The target is a surface antigen domain-containing protein from Hoeflea olei.

Target sequence: MSALTIDDSTTGAITPLSADSEIQSDSTVIRDLVGALGQAGMAEPQPWSNTLTGSAGVIGGVTAVADGARACRQFRTTRHSYDGVGMFEGRVCQRPDGGWDLLNFDRIGA

Starting nanobody, numbered sequentially along the chain: QVQLVESGGGLVQPGRSLRLSCAASGYIGRFGLMAWYRQAPGKQRELVASILSSGTTGYADSVKGRFTISRDNGKNTVYLQMNSLKPEDTAVYYCNVDVDRYWGQGTQVTVSS

Predicted starting complex, target first:
């Protein structure tokens, strides 16, 4: 439930920010940070914050994973938000153009 | 070599309080995150509370309003004040730093009449 990427917005409409939209916004910050890490940075905990949502956390457990020919990184992060704290896991994979795709961002445990 | 030592667990009656402490040794600097987890028999370990080096805190829904996490950055120590304890809070409580990087051995909390 809380690992949703549902976007409230529709074409041509002004859409209020939802809790799922805040998680999606935070996941973008996290994706970019994890993708930009060097090898030394992958071994260290990485704090993050998102001024748009007021959320913050610490990324850890970043490991390299191969997905066919794609270079991928598995990670875990805390997420501190107005609603409390949760632990999330995700995977980012490098695109041919050098950017990074976030394949999933799921809440861990209950 | 980093070691985490929990203390403060015990047997208490429902409605009472306990204060857990976890002291880290063998580390220079500050941890970005310090956290408490708990594991009851036959259940998965769950995140109870966490605190960032900035002081930002977060709590599981089951403990909000009853538990308070705090840290002393000068001592690399994290605390968990547990008020209004319920039998459902019975578990081994584990200290964790920096997202699974280091774990303590755990301290037992038992809430029973």
């Amino acid at each position: 439930m809380s690992a949703l990427t549902i976007d409230d917005s529709t074409t041509g409409a002004i859409t209020p920010l939802s809790a799922d939209s805040e998680i999606q916004s935070d996941s973008t910050v996290i994706r970019d940070l994890v993708g930009a890490l060097g090898q030394a940075g992958m071994a260290e905990p990485q704090p993050w914050s998102n001024t748009l949502t007021g959320s913050a956390g610490v990324i850890g457990g970043v490991t390299a994973v191969a997905d066919g020919a794609r270079a991928c990184r598995q990670f875990r992060t805390t997420r501190h938000s107005y609603d409390g704290v949760g632990m999330f896991e995700g995977r980012v994979c490098q695109r041919p153009d050098g950017g990074w795709d976030l394949l999933n961002f799921d809440r861990i445990g209950a | 070599q980093v070691q985490l030592v929990e203390s403060g667990g015990g047997l208490v009656q429902p409605g009472r309080s306990l204060r857990l402490s976890c002291a880290a040794s063998g580390y220079i600097g500050r941890f970005g995150l310090m956290a408490w987890y708990r594991q009851a028999p036959g259940k998965q370990r769950e995140l109870v509370a966490s605190i960032l080096s900035s002081g930002t805190t977060g709590y599981a829904d089951s403990v909000k309003g009853r538990f308070t996490i705090s840290r002393d950055n000068g001592k690399n120590t994290v605390y968990l004040q547990m008020n209004s304890l319920k039998p459902e809070d019975t578990a081994v409580y584990y200290c964790n730093v920096d997202v699974d990087r280091y774990w303590g051995q755990g301290t037992q909390v038992t809430v029973s009449s």

All structures and effects described here were computed with a structure prediction model, and real binding may differ.

The first round made the mutation G58→A in the nanobody's CDR2, where glycine grazed the target's H80 and V85. The variant came out behind the starting design in the prediction and was set aside. It could not be placed on the target with confidence, which left open whether the added methyl group lacked room or the backbone needed glycine's freedom.

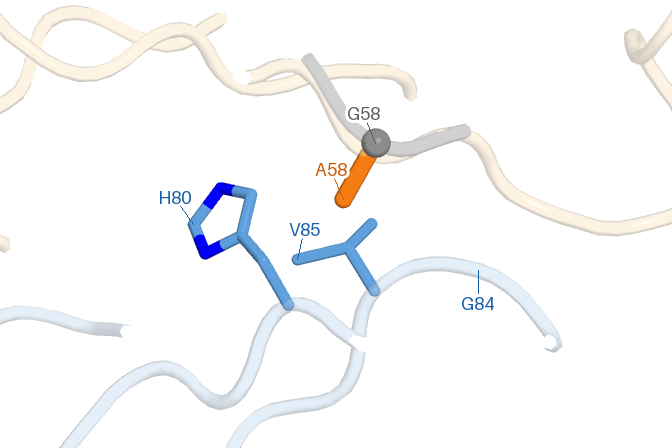
G58→A laid onto the earlier pose near target H80, G84 and V85, with the old side chain gray, the new one orange and target residues blue. Only one of the repeated predictions is pictured each time, with dashes for its possible hydrogen bonds; the discussion ignores those that don't recur across predictions.

Round two tried S50→T, also in CDR2, on a serine that hydrogen-bonded to target H80. Predicted affinity fell, and the starting design remained the current lead. No reliable binding arrangement emerged. Threonine keeps the hydroxyl but adds a methyl branch, which may have made that hydrogen bond harder to form.

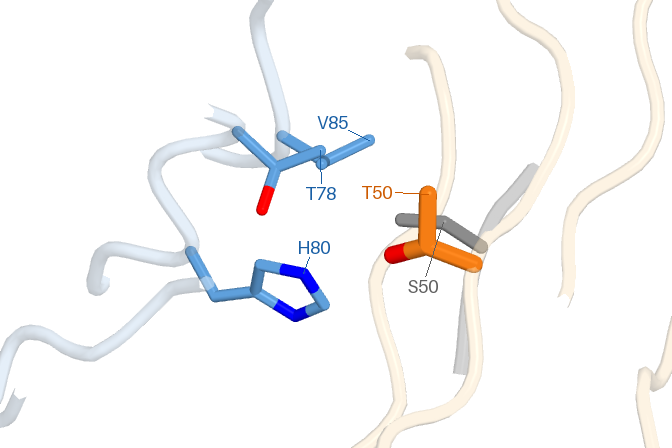
S50→T beside target T78, H80 and V85.

In CDR1, L33→G removed a leucine that rested against target V58 and T78. The modelled interface improved greatly, and this variant became the current lead. Glycine kept only a faint contact with V58, so added packing at this position could not explain the gain. The leucine may have been an obstacle, keeping the surrounding residues from settling onto the target's strands.

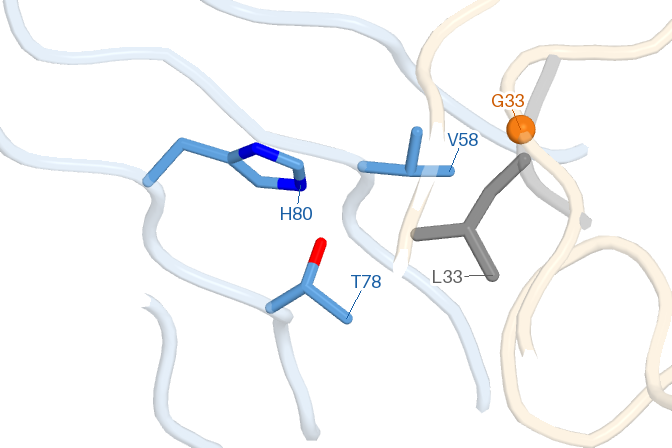
L33→G with target V58, T78 and H80.

G58→A was then repeated on the new background, where the glycine still lay lightly against target H80 and V85. It scored far below the current lead. This time the alanine was seen to press on both residues, but closer contact brought no benefit. Even a methyl group might act as a wedge where two surfaces need to lie close.

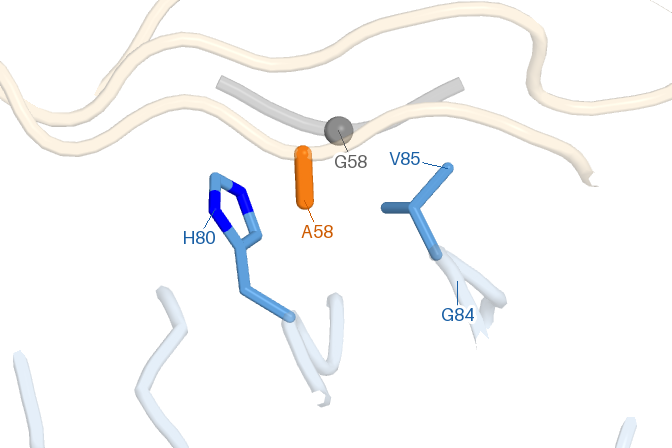
G58→A next to target H80, G84 and V85.

Round five moved to CDR3 with D98→Y, replacing an aspartate that leaned on target P45. The mutation was predicted to diminish binding sharply and was dropped. Aromatic rings often stack well on proline, but the model found no trustworthy placement for this variant. Either the ring's bulk or the loss of the charge could have been responsible.

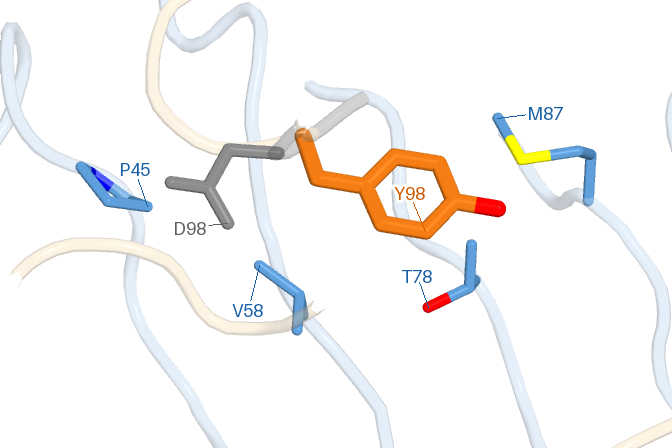
D98→Y superimposed on the earlier pose, with target P45, V58, T78 and M87.

Further along CDR3, D100→P changed an aspartate that touched target G61 and formed a salt bridge with target R76. The modelled interface deteriorated badly, and the aspartate stayed. The variant's position on the target was uncertain. Proline removes both the charge and the backbone NH while stiffening the loop, and any of these changes may have mattered.

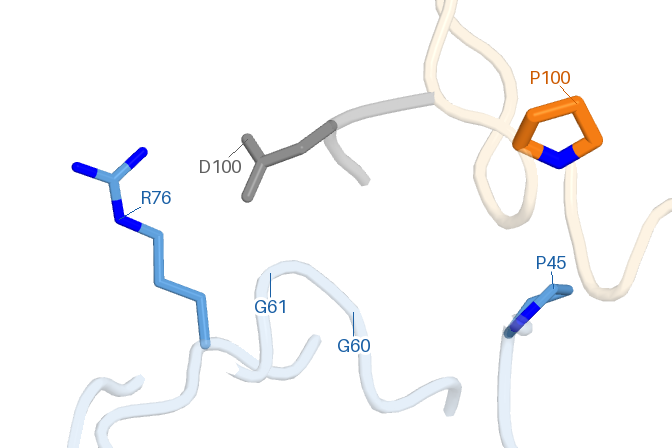
D100→P overlaid on the earlier pose, near target P45, G60, G61 and R76.

The seventh round introduced T56→R in CDR2, where threonine sat against target H80. This variant came out ahead in the prediction and took over as the current lead, now carrying G33 and R56. Arginine preserved the contact with H80 and added a hydrogen bond to the backbone of target G54. Its long stem and hydrogen-donating tip probably let it lie along the histidine while reaching a partner beyond threonine's range.

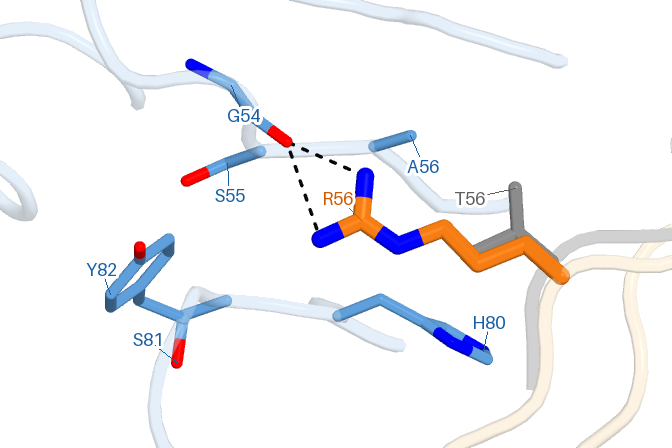
T56→R among target G54, S55, A56, H80, S81 and Y82.

Next, R101→D reversed the charge of a CDR3 residue that only brushed target P45. Predicted affinity fell, so the arginine was retained. The aspartate formed a salt bridge with target R76, and the nanobody's framework residue L47 gained a backbone hydrogen bond with target G109. These favorable-looking contacts did not explain the decline.

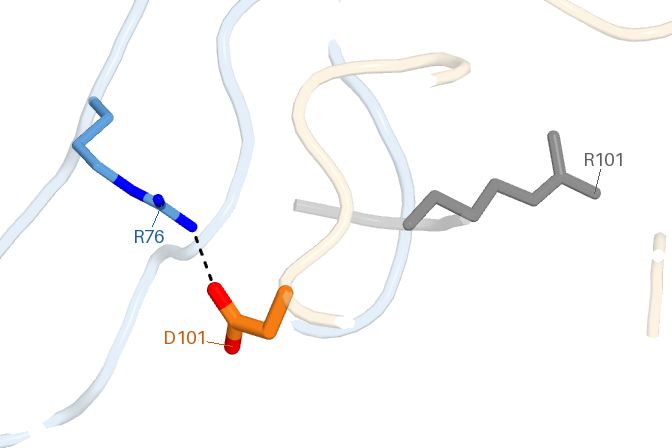
R101→D and target R76, with the old binder laid onto the new pose.

Round nine returned to CDR2 with R56→I, exchanging the arginine that lay on target H80 and bonded to the backbone of G54. The variant scored far below the current lead. Isoleucine still met H80, but its hydrocarbon side chain could offer no hydrogen bond. Together with the threonine result, this suggested that covering the histidine was not enough and that a long polar reach was valuable.

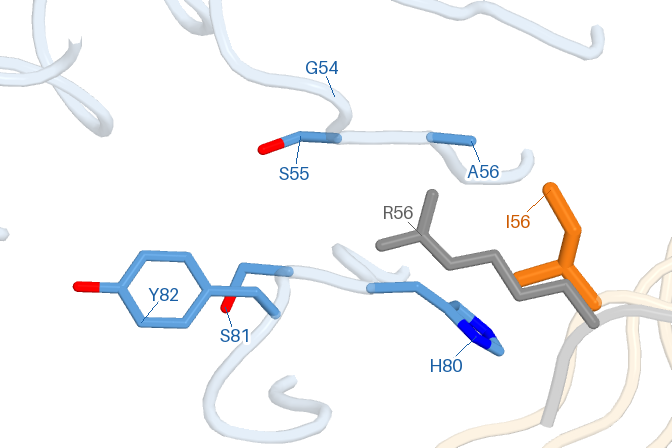
R56→I in the vicinity of target G54, S55, A56, H80, S81 and Y82.

With G58→R, a long, charged side chain replaced the CDR2 glycine that skimmed target H80 and V85. Predicted affinity dropped steeply, and the mutation was discarded. The model gave no dependable arrangement of the complex. A site that had disfavored alanine was unlikely to have room for arginine.

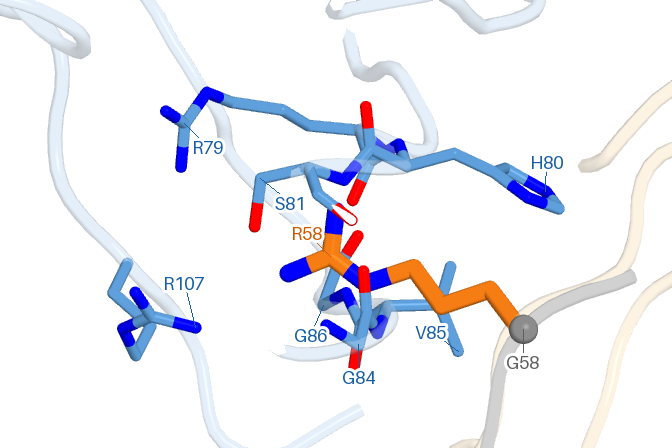
G58→R placed on the earlier pose, with target R79, H80, S81, G84, V85, G86 and R107.

G58→Q put a neutral polar side chain at the same point of light contact with target H80 and V85. It finished far behind the current lead in the prediction, again without a well-defined placement. Small, charged and neutral polar replacements had now all fared worse than glycine. This pointed to a need for close approach or a particular backbone shape, more than to any preference about charge.

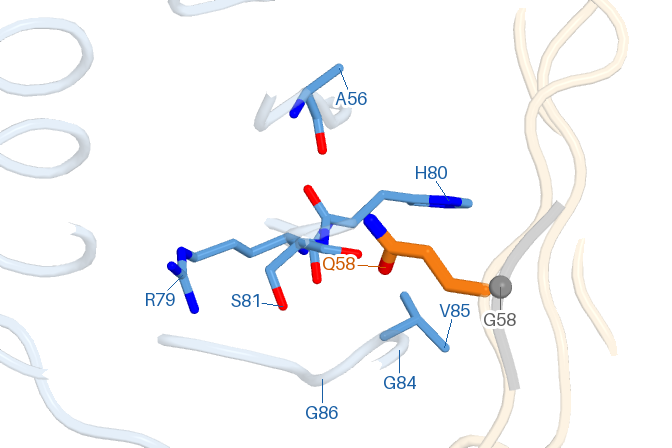
G58→Q mapped onto the earlier pose, with target A56, R79, H80, S81, G84, V85 and G86.

Round twelve made G32→L in CDR1, at a glycine that made only glancing contact with target P47 and V58. The mutation was predicted to boost binding, and it joined G33 and R56 in the current lead. Leucine spread across target P45, Q46, P47 and V58. The prolines and valine offered a largely nonpolar patch, and the new side chain probably filled space that glycine had left empty.

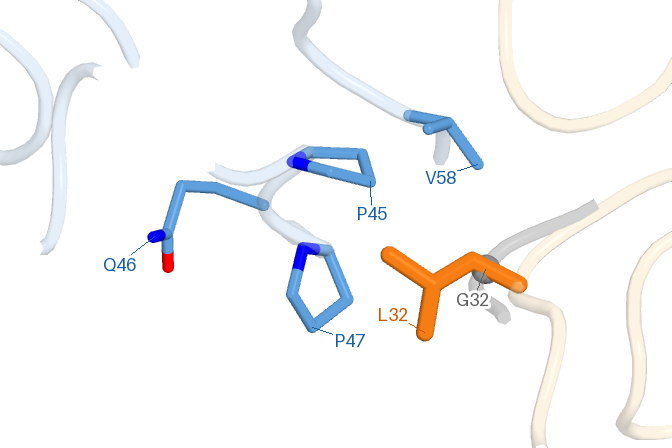
G32→L facing target P45, Q46, P47 and V58.

One position along, G33→Y altered the glycine that just reached target V58. The modelled interface deteriorated severely, and glycine was kept. Tyrosine contacted target V58, T78 and H80, and nanobody R56 gained a hydrogen bond to the H80 backbone. Elsewhere, however, the nanobody's L32, Y37 and L47 lost their contacts with target Q46, M87 and G86, respectively. The ring seemed to gain its own contacts by prying other parts of the interface apart.

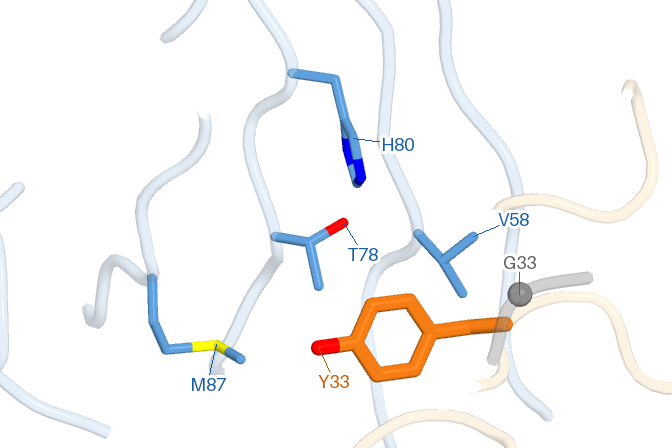
G33→Y with target V58, T78, H80 and M87.

L32→Y then exchanged the CDR1 leucine covering target P45, Q46, P47 and V58 for an aromatic residue. Predicted affinity was essentially unchanged, and the leucine stayed. Tyrosine held on to P45, P47 and V58 but not Q46. Meanwhile, nanobody R56 gained a hydrogen bond to the backbone of target S81, and nanobody D100 met target G60. Unlike its neighbor, position 32 appeared to have room for a ring.

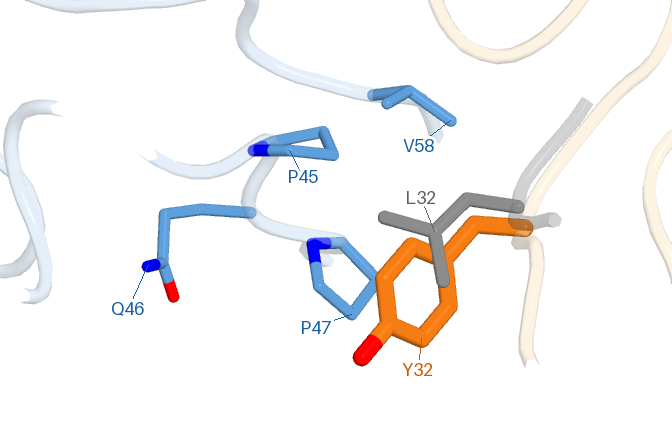
L32→Y over target P45, Q46, P47 and V58.

In round fifteen, L52→W enlarged a CDR2 leucine nestled against target A56 and H80. The variant scored far below the current lead and was not carried forward. Its docking was too uncertain to read contacts from, but the broad, rigid indole was plausibly too large for the space beside the histidine.

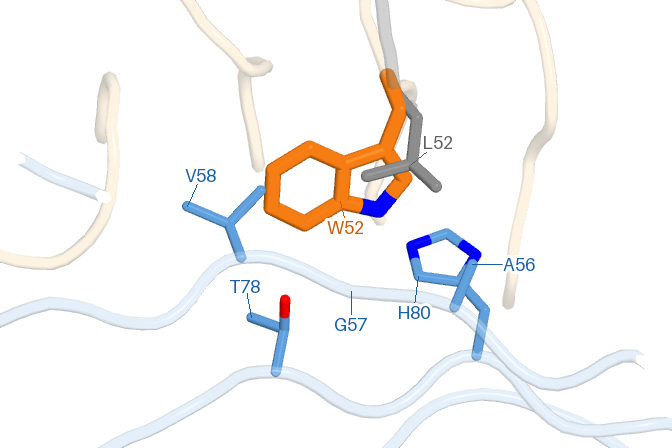
L52→W set onto the earlier pose, near target A56, G57, V58, T78 and H80.

L32→N put a smaller, polar residue in place of the leucine lying across target P45, Q46, P47 and V58. The two designs came out about level in the prediction, leaving the current lead as it was. Asparagine contacted only P47 and V58. Since leucine, tyrosine and asparagine all shared those partners, filling the space next to them probably mattered more than hydrophobicity or wider coverage.

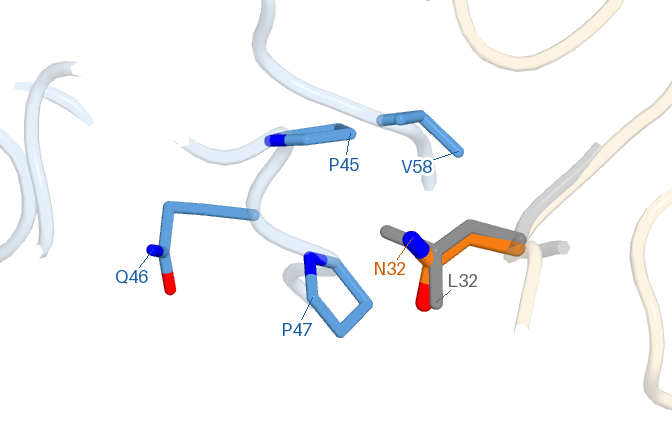
L32→N alongside target P45, Q46, P47 and V58.

The mutation L52→F brought a different ring to the CDR2 site where leucine contacted target A56 and H80. It was predicted to diminish binding greatly, and leucine was retained. Phenylalanine touched target A56, G57, V58 and H80, and nanobody V99 picked up target M87. But nanobody S50 lost its contact with target V85, and nanobody R56 came away from H80. As with tryptophan, aromatic bulk was the likely problem, here apparently disturbing the neighboring CDR2 residues.

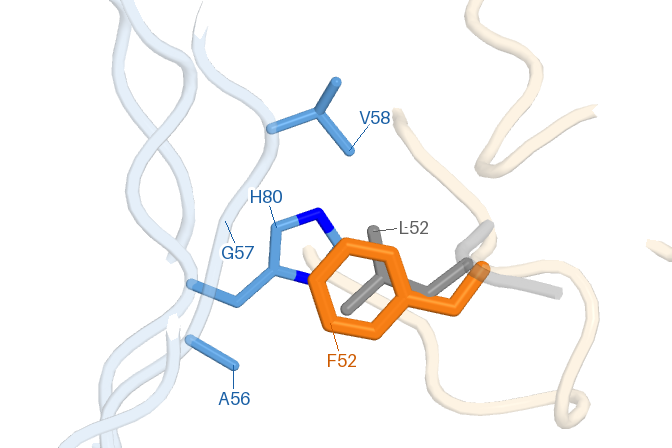
L52→F against target A56, G57, V58 and H80.

Round eighteen tested G33→E in CDR1, where glycine was in slight contact with target V58. The variant scored about the same as the current lead, and glycine remained. Glutamate lay against target V58 and T78 and hydrogen-bonded to T78 and H80, while nanobody L32 lost target Q46 and nanobody L52 lost target A56. Its hydrogen bonds may have offset the cost of fitting a side chain here, which leucine and tyrosine had apparently failed to do.

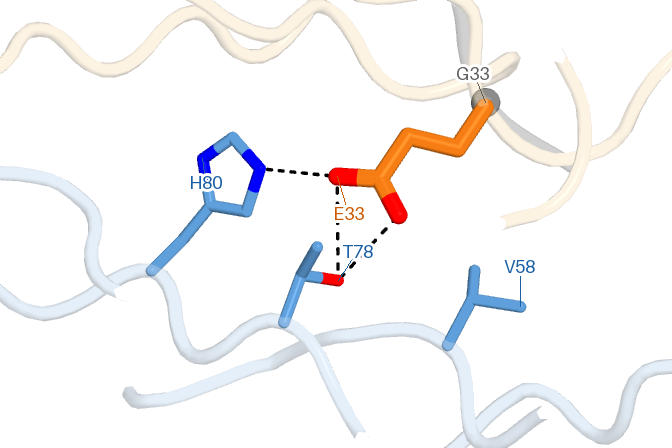
G33→E near target V58, T78 and H80.

The best design overall carried G32→L, L33→G and T56→R. It came out far ahead of the starting nanobody in the prediction, with a confidently modelled interface.

Final sequence: QVQLVESGGGLVQPGRSLRLSCAASGYIGRFLGMAWYRQAPGKQRELVASILSSGRTGYADSVKGRFTISRDNGKNTVYLQMNSLKPEDTAVYYCNVDVDRYWGQGTQVTVSS

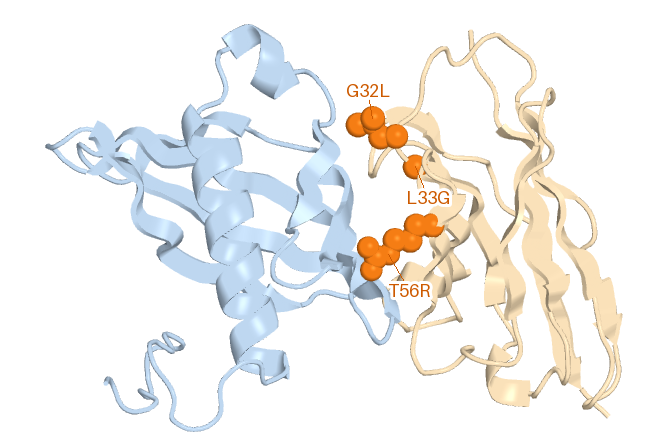
The whole final complex, with the target pale blue, the binder pale orange and the side chains that differ from the start as orange spheres.

The predictions favor a binder that lies close against the target's strands around V58, H80 and V85. Target H80 is a focal point, served by the nanobody's small hydrogen-bonding S50, its aliphatic L52 and its long R56, which also reaches the G54 backbone. Nanobody positions 33 and 58 do best left as glycine, although a hydrogen-bonding glutamate is tolerated at 33. Position 32 benefits from a side chain that meets target P47 and V58, with leucine, tyrosine and asparagine performing similarly.

In CDR3, the modelled interface rests on D98 against target P45, V99 against target V58 and G60, and D100 bonded to the backbone of target G61. The nanobody's Y37, R45 and L47 cover target V85, G86, M87 and A110, while its L47, Y59 and K64 hydrogen-bond to the backbones of target G109, V85 and D83, respectively. Of these supporting residues, only the two aspartates were varied.

The predictions disfavor every side chain tried at nanobody position 58, leucine or tyrosine at 33, and aromatic rings at 52. They also disfavor threonine at 50, isoleucine at 56, tyrosine at 98, proline at 100 and aspartate at 101. On this surface, added contacts are expected to help mainly where they fill open space or reach an available backbone group without displacing their neighbors.